Target, a DUF4157 domain-containing protein from Bacteroidota: MIIVSRKLIKLLTGNFAIALTVWPFIFIRSKHHSKNHILINHENIHLRQQVELLIVFFYIWYSIEYLVYRMQGKSKLEAYHKISFEKEAYAKESNIHYLKERKLFAFIKYLN

Starting binder, a 125-residue nanobody: QVQLQESGGGLVQPGGSLRLSCAASGFPFSQYNMSWVRQAPGEGREWVSYIDFDGSEKYYADSVKGRFTIARDNVKNTLYLLMDSLKSDDTAVYYCARLPPRYIYPEDELAASVWGQGTQVTVSS

Predicted starting complex, target first:
């Protein structure tokens, strides 16, 4: 479910992001972003990742990966791009049929 | 293969104009946010301008605001930067960059997913 909320995106990301996925919702900054199929598919991949990890474990795992990379000295952006969930989403975002073919826990292929 | 190719750079006099082009291939260009970034000799990369996937939102660095115009043609898969009133400070290699889909223009850092080869712009009196 897509929800338009500039306030929530600003509050949670400081105007850094245009979309954020919190199951079962995809939040977008402005309505026109719903026409960006790559963005929406990217966030739909995150919905699948969140549900298969029972939501809470997704955030715990995400945070642990992020923290590990930050402790290794990676910048905020480098750490973000090295997270297995994000690697999967970026690798598959242009394939709009990917979620029909996706195997459970596909993000594991992107772990270090 | 994903590819970005800049062109249109050159030597101009101060106050002159140039139009840079960036031809995109190997990905669905019309669904990606794009940016121009420049790097002067001996300097770090400086963000110049941002345009979102359908051209509805455009942003510019303060140093170029009012002088540069970013545009895109999603039919021709081409990104443009129209540069007017050029100054010697604008001398740099200009890169087009494909941005991650979730991010608007970052004031902090550019984490482009794909970069072009660059085109040299030289403004000399």

The site was largely helical. It included the target's stretch from His32 to His46 and residues from Leu77 to Glu93, along with a loop and short strand from Asn15 to Thr21. The starting binder's CDR1 lay against target Asn36 and Ile38, and its CDR2 gathered around target His32. CDR3 spanned target Phe16, Tyr80 and Tyr90, with binder Arg102 reaching target Glu43 and Glu86.

All structures and binding changes described here were computed, and none was measured. Numbering is sequential along each chain and follows no antibody scheme. Each variant was built on the current lead, the best design up to that point, and replaced it only if predicted to be better.

## Variant 1: P100A and Y103F

Under P100A and Y103F, the predicted interface became neither stronger nor weaker. Binder Ala100 kept the proline's contact with target Tyr90 but lost target His81. Phe103 rested against target Phe16 and Tyr80 as the tyrosine had, suggesting that the hydroxyl added little in this setting.

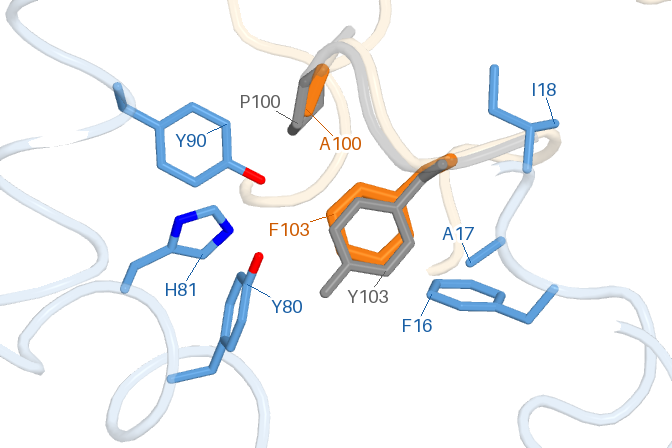
Y103F and P100A near target Phe16, Tyr80, His81 and Tyr90, with old side chains gray, new ones orange and target residues blue. Each close-up shows one of several predicted models, with close polar atoms joined by dashes; some don't hold up in repeat predictions, and the text doesn't count them.

## Variant 2: S56D

The swap modeled here was S56D, and it appeared to leave binding unaffected. Aspartate lay against target His32 just as serine had, so the added charge in CDR2 seemed to find no useful partner.

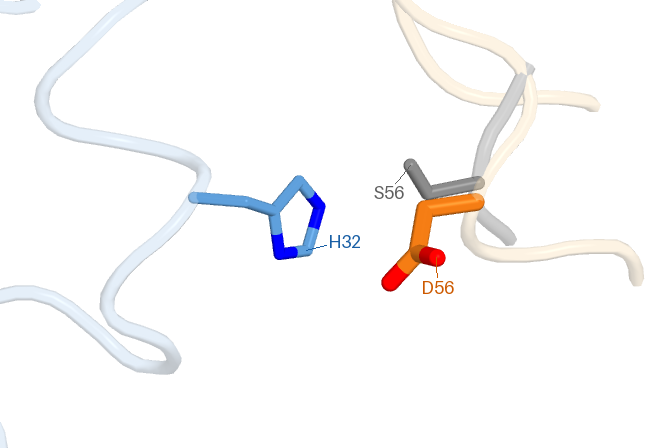
S56D beside target His32.

## Variant 3: R102W

R102W was predicted to impair binding. The binder's arginine had formed salt bridges with target Glu43 and Glu86, and hydrogen bonds with target Tyr80 and the backbone of Ile18 and Ala19. The variant could not be placed reliably, leaving its contacts unknown, but a bulky neutral ring was probably a poor substitute beside two carboxylates.

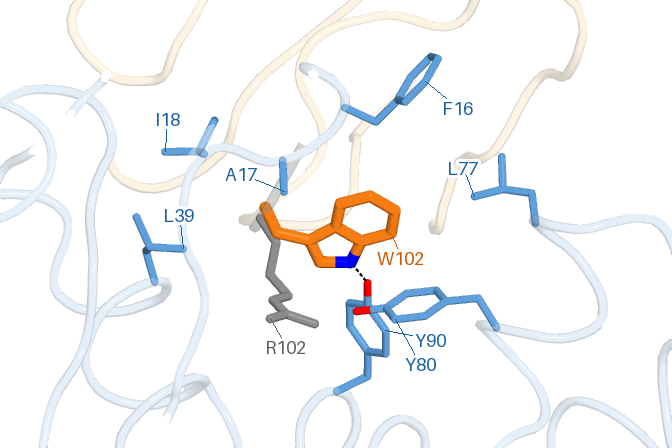
R102W with target Phe16, Ile18, Leu39 and Tyr80.

## Variant 4: Q31G and P100Y

With Q31G and P100Y, the computed interface grew stronger, and this variant became the current lead. In CDR1, Gly31 kept the backbone hydrogen bond to target Asn36 while giving up the glutamine's contacts with target His37 and Ile38. In CDR3, Tyr100 met target His81 and Tyr90, as proline had. An aromatic ring may have suited those neighbors better, but neither swap was tested alone.

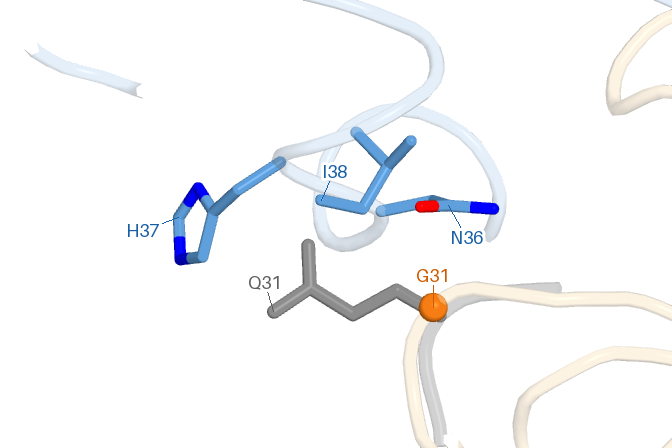
Q31G beside target Asn36, His37 and Ile38.

## Variant 5: P28I and L110E

Modeled together, P28I and L110E appeared to leave binding where it was. Binder Ile28 retained target Ile38 but lost Ser94. Glu110 stayed against target Leu77 and added a hydrogen bond to target Ser75, a gain perhaps offset by repulsion from nearby target Glu78.

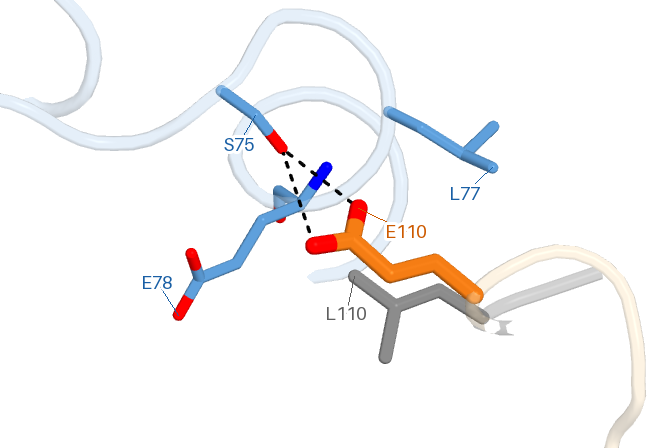
L110E near target Ser75, Leu77 and Glu78.

## Variant 6: I104P and L110E

I104P with L110E had no clear effect on predicted binding. Where isoleucine had touched target Ile18 and Arg29, Pro104 lay along target Phe16, Ala17 and Ile18. Glu110 preserved the contact with target Leu77, so the variant seemed mainly to trade one patch of packing for another.

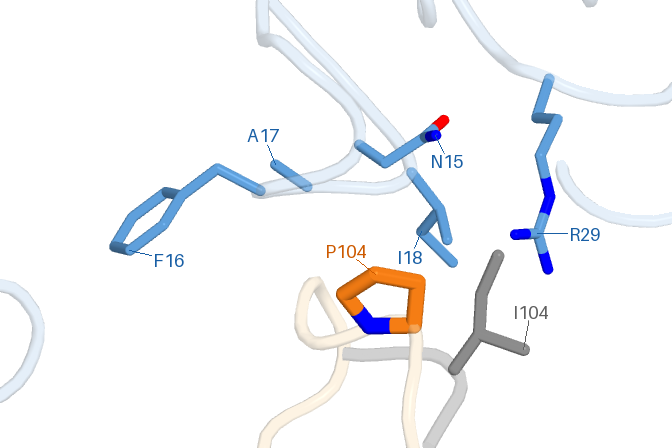
I104P beside target Phe16, Ala17, Ile18 and Arg29.

## Variant 7: G31S, Y50S and E107D

Under G31S, Y50S and E107D, the modeled interface weakened. Ser31 kept the backbone bond to target Asn36 and added contact with target Ile38, while binder positions 50 and 107 were marginal to the interface before and after. Nearby, binder Tyr32 lost its hydrogen bond and packing with target Glu93, and binder Pro28 left target Ser94. That disturbance of CDR1 may explain the decline, though it could not be assigned to one swap.

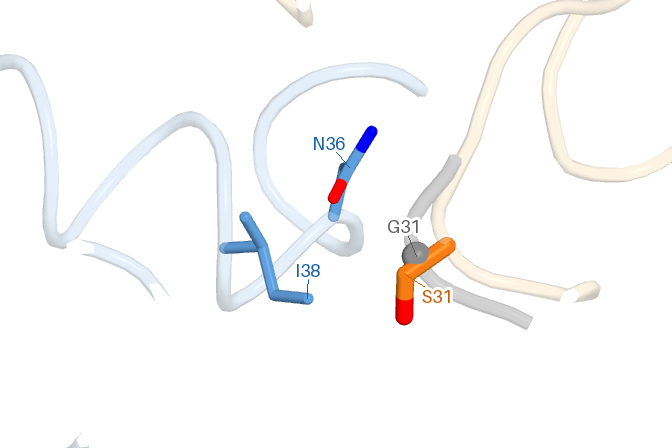
G31S beside target Asn36 and Ile38.

## Variant 8: P101I

P101I was modeled alone and appeared to enhance binding, so it was carried forward. Proline had touched target Tyr90 and Glu93, whereas isoleucine reached target Ile38, Leu39 and His42 while retaining Glu93. The branched hydrophobic side chain probably filled the space against this helix more completely.

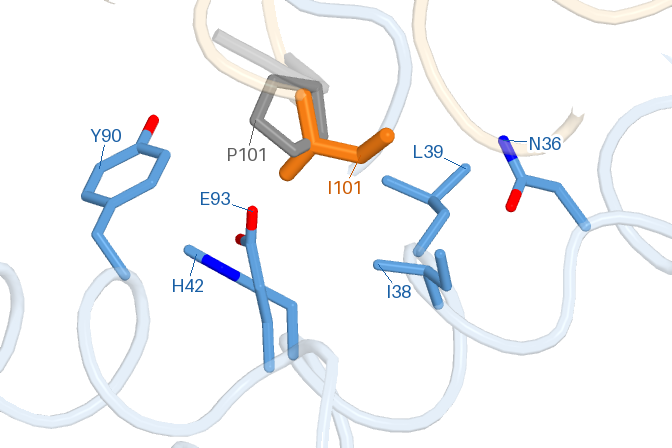
P101I among target Ile38, Leu39, His42, Tyr90 and Glu93.

## Variant 9: Y100S, I101K and R102K

Y100S, I101K and R102K were predicted to impair binding severely. Ser100 lost target His81, and Lys101 lost target Ile38 while forming a salt bridge with target Glu43. Lys102 merely rested against target Ala17 and Tyr80, without the arginine's salt bridges or hydrogen bonds. Positive charge alone seemed insufficient for this part of CDR3, although the three effects could not be separated.

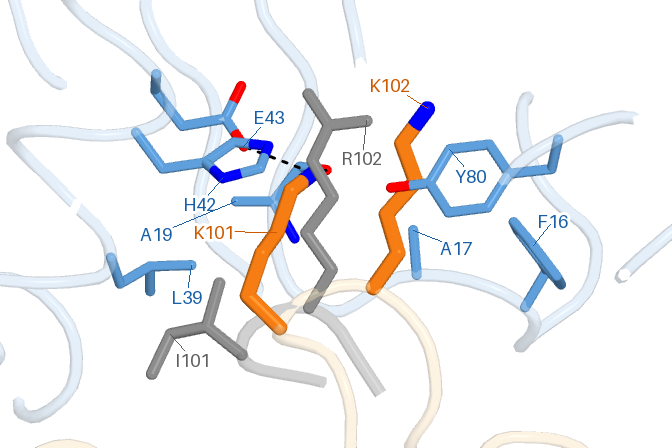
R102K and I101K near target Ala17, Leu39, His42, Glu43 and Tyr80.

## Variant 10: F53G and Y105L

With F53G and Y105L, the predicted interface became weaker. The phenylalanine in CDR2 had covered target His32, Lys35 and Asn36, and glycine held none of them. Leu105 lost only a glancing contact with target Phe16, which made the missing ring at 53 the likelier cause.

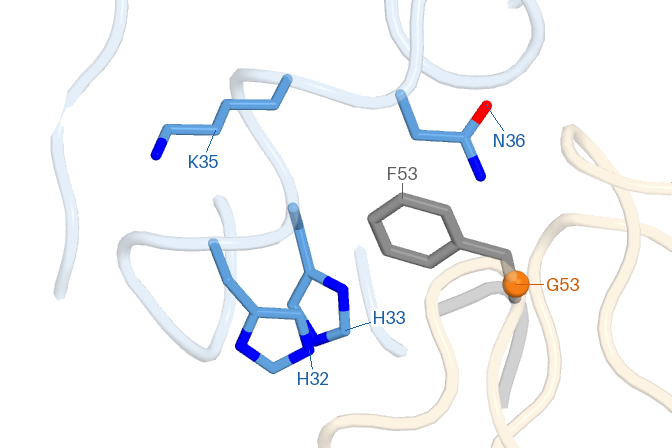
F53G beside target His32, Lys35 and Asn36.

## Variant 11: D54L and Y59M

The pair modeled next, D54L and Y59M, appeared to leave binding unchanged. Leu54 made fuller contact with target His32 than aspartate had, while Met59 lost the tyrosine's faint touch on target Arg29. Both CDR2 positions seemed tolerant of these swaps.

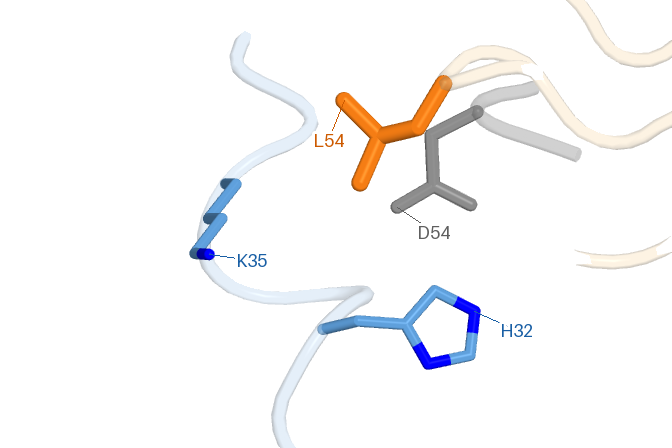
D54L near target His32 and Lys35.

## Variant 12: G31T, R102W and Y103M

G31T, R102W and Y103M sharply reduced computed binding. In the current lead, Gly31 had bonded to target Asn36, Arg102 had paired with both target glutamates, and Tyr103 had met target Leu77, Tyr80 and His81. No dependable arrangement emerged for the variant. R102W alone had caused the same uncertainty, making it the main suspect, though the other swaps may have added to the loss.

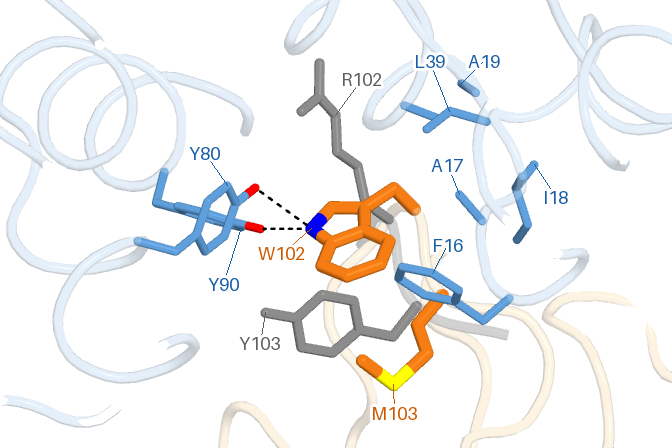
R102W and Y103M with target Phe16, Ile18, Leu39, Tyr80 and Tyr90.

## Variant 13: Y103V

Under Y103V, the modeled interface stayed about as strong. Valine gave up the tyrosine's packing against target Leu77, Tyr80 and His81 and its hydrogen bond to His81, and only grazed the surface. Binder Tyr105 settled against target Phe16 and may have compensated, or position 103 may have mattered less than its contacts implied.

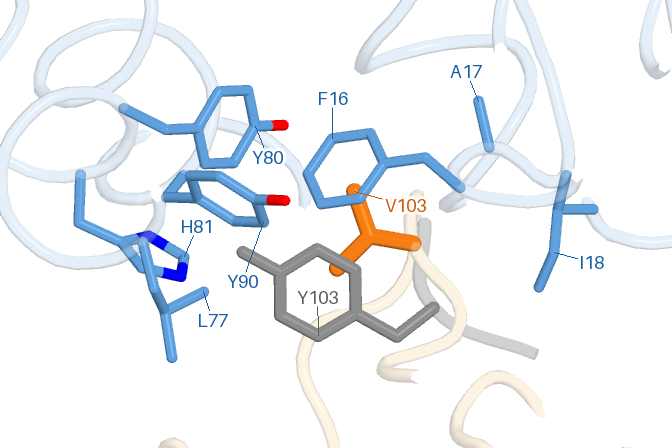
Y103V near target Phe16, Leu77, Tyr80 and His81.

## Variant 14: I104G and L110R

When I104G and L110R were modeled, they appeared to enhance binding, and both entered the current lead. Isoleucine had packed along target Phe16 to Ile18 and Arg29, with a backbone hydrogen bond to Phe16, whereas glycine only brushed that region. Arg110 touched target Leu77 as leucine had. These contacts did not explain the gain. Greater backbone freedom at 104 and a positive charge near target Glu78 were both possible reasons.

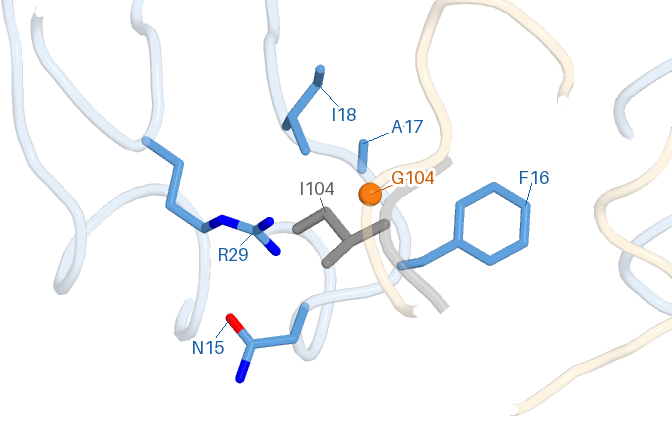
I104G beside target Phe16, Ala17, Ile18 and Arg29.

## Variant 15: F53Y, Y105I and E109L

F53Y, Y105I and E109L were predicted to improve binding, and all three were kept. Tyr53 preserved the ring's contacts and added a hydrogen bond to the backbone of target His32. Ile105 touched target Asn15 as well as Phe16, while binder position 109 had no lasting contact in either form. The benefit could be credited only to the set.

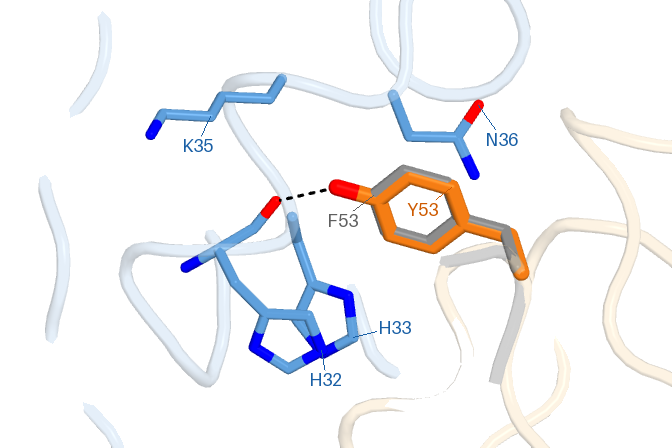
F53Y beside target His32, Lys35 and Asn36.

## Variant 16: G31W, S56L and Y103L

With G31W, S56L and Y103L, the computed interface became much weaker. Trp31 spread over target Asn36, His37 and Ile38, Leu56 leaned on target His32, and Leu103 exchanged target Leu77 for Tyr80. Binder Glu57 even gained salt bridges with target Arg6 and Arg29. However, binder Pro28, Tyr32 and Tyr53 lost their packing against target Ser94, Glu93 and Lys35, respectively. The large tryptophan may have displaced its neighbors, at a cost the new contacts did not repay.

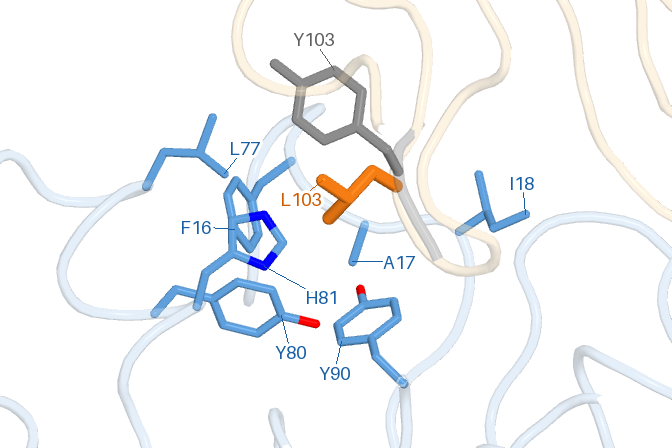
Y103L near target Phe16, Leu77 and Tyr80.

## Variant 17: Y53F and S56D

Modeling Y53F with S56D appeared to leave binding unaffected. Phe53 lost the hydrogen bond to the backbone of target His32 but kept the ring's packing. Binder Asp56 made fuller contact with that histidine, and binder Asp54 gained a hydrogen bond to it. The tyrosine's hydroxyl therefore seemed either minor or replaceable.

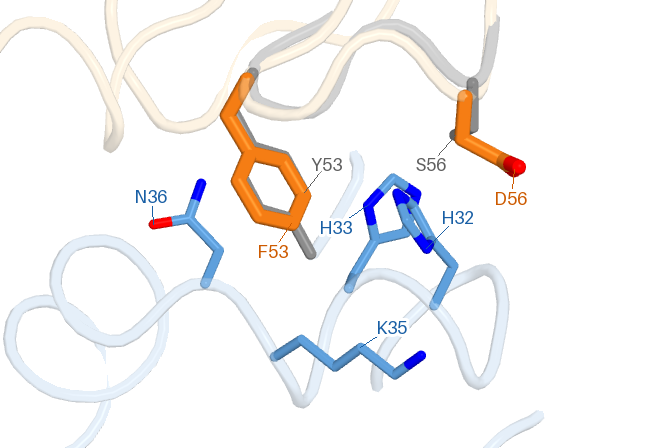
Y53F and S56D near target His32, Lys35 and Asn36.

## Variant 18: Y53Q and E57S

Y53Q and E57S lowered predicted binding. Gln53 only skimmed target Asn36, Ser57 lost the glutamate's contact with target His32, and binder Ile105 came away from target Phe16. As with F53G, the result pointed to a need for a ring at 53, though a second swap again accompanied its removal.

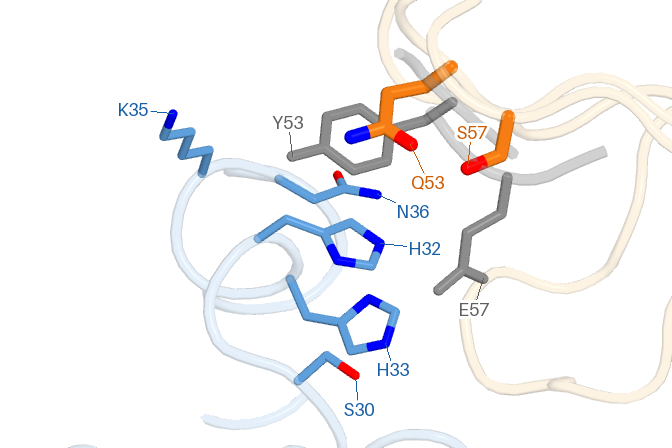
Y53Q and E57S near target Ser30, His32, Lys35 and Asn36.

## Variant 19: P28I, N33G and I101P

Under P28I, N33G and I101P, the predicted interface weakened greatly. Ile28 retained target Ile38 and Ser94, and Gly33 lost only a faint contact with target Ile18. Restoring proline at 101 removed that position's contacts with target Ile38, His42 and Tyr90. Since it reversed the gain isolated in variant 8, this swap probably accounted for much of the loss.

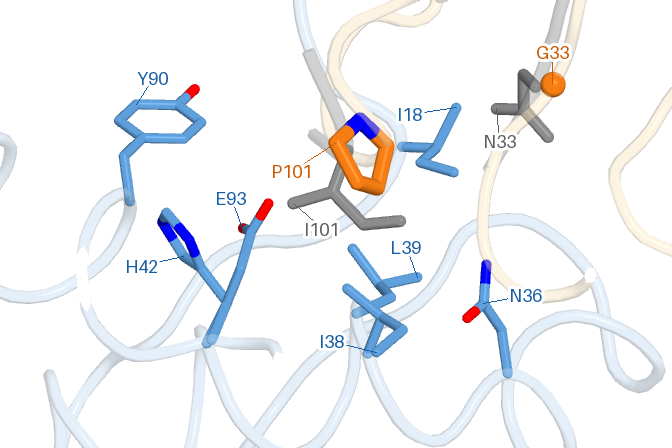
I101P and N33G with target Ile18, Ile38, Leu39, His42 and Tyr90.

## The resulting design

The best design overall was variant 15: QVQLQESGGGLVQPGGSLRLSCAASGFPFSGYNMSWVRQAPGEGREWVSYIDYDGSEKYYADSVKGRFTIARDNVKNTLYLLMDSLKSDDTAVYYCARLYIRYGIPEDLRAASVWGQGTQVTVSS

It carried Q31G, F53Y, P100Y, P101I, I104G, Y105I, E109L and L110R. Its predicted binding was far better than the starting nanobody's, and its interface was modeled with confidence.

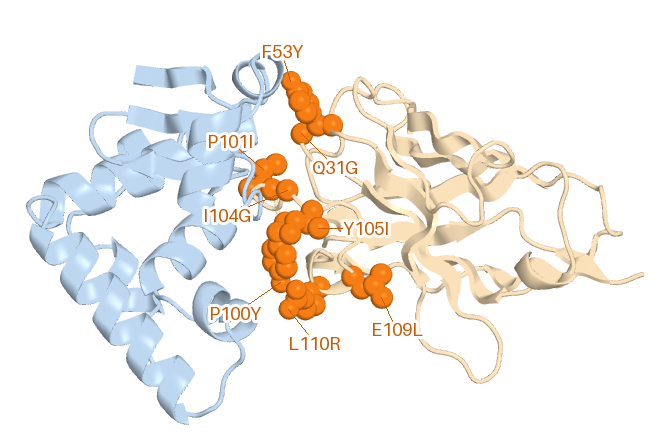
The whole final complex, with the target pale blue, the binder pale orange and side chains that differ from the start as orange spheres.

The predictions favored a binder anchored through CDR3, with arginine at 102 to pair with target Glu43 and Glu86, and hydrophobic isoleucine at 101 against target Ile38, Leu39 and His42. Single swaps supported both choices. In CDR2, combined swaps favored an aromatic ring at 53, either tyrosine or phenylalanine, across target His32, Lys35 and Asn36.

The other preferences also came from grouped swaps and were less certain. They included glycine at 31, bonded through its backbone to target Asn36, and glycine at 104, whose backbone bonded to target Phe16 and Arg29 in the final model. Binder Tyr100 lay against target His81 and Tyr90, Ile105 against target Asn15 and Phe16, and Arg110 against target Leu77. Binder positions 54, 56 and 103 accepted some changes without clear benefit.

The predictions argued against replacing Arg102, returning position 101 to proline or removing the ring at 53. They also counseled caution about enlarging Gly31, since every variant that did so fared worse, though always alongside other swaps.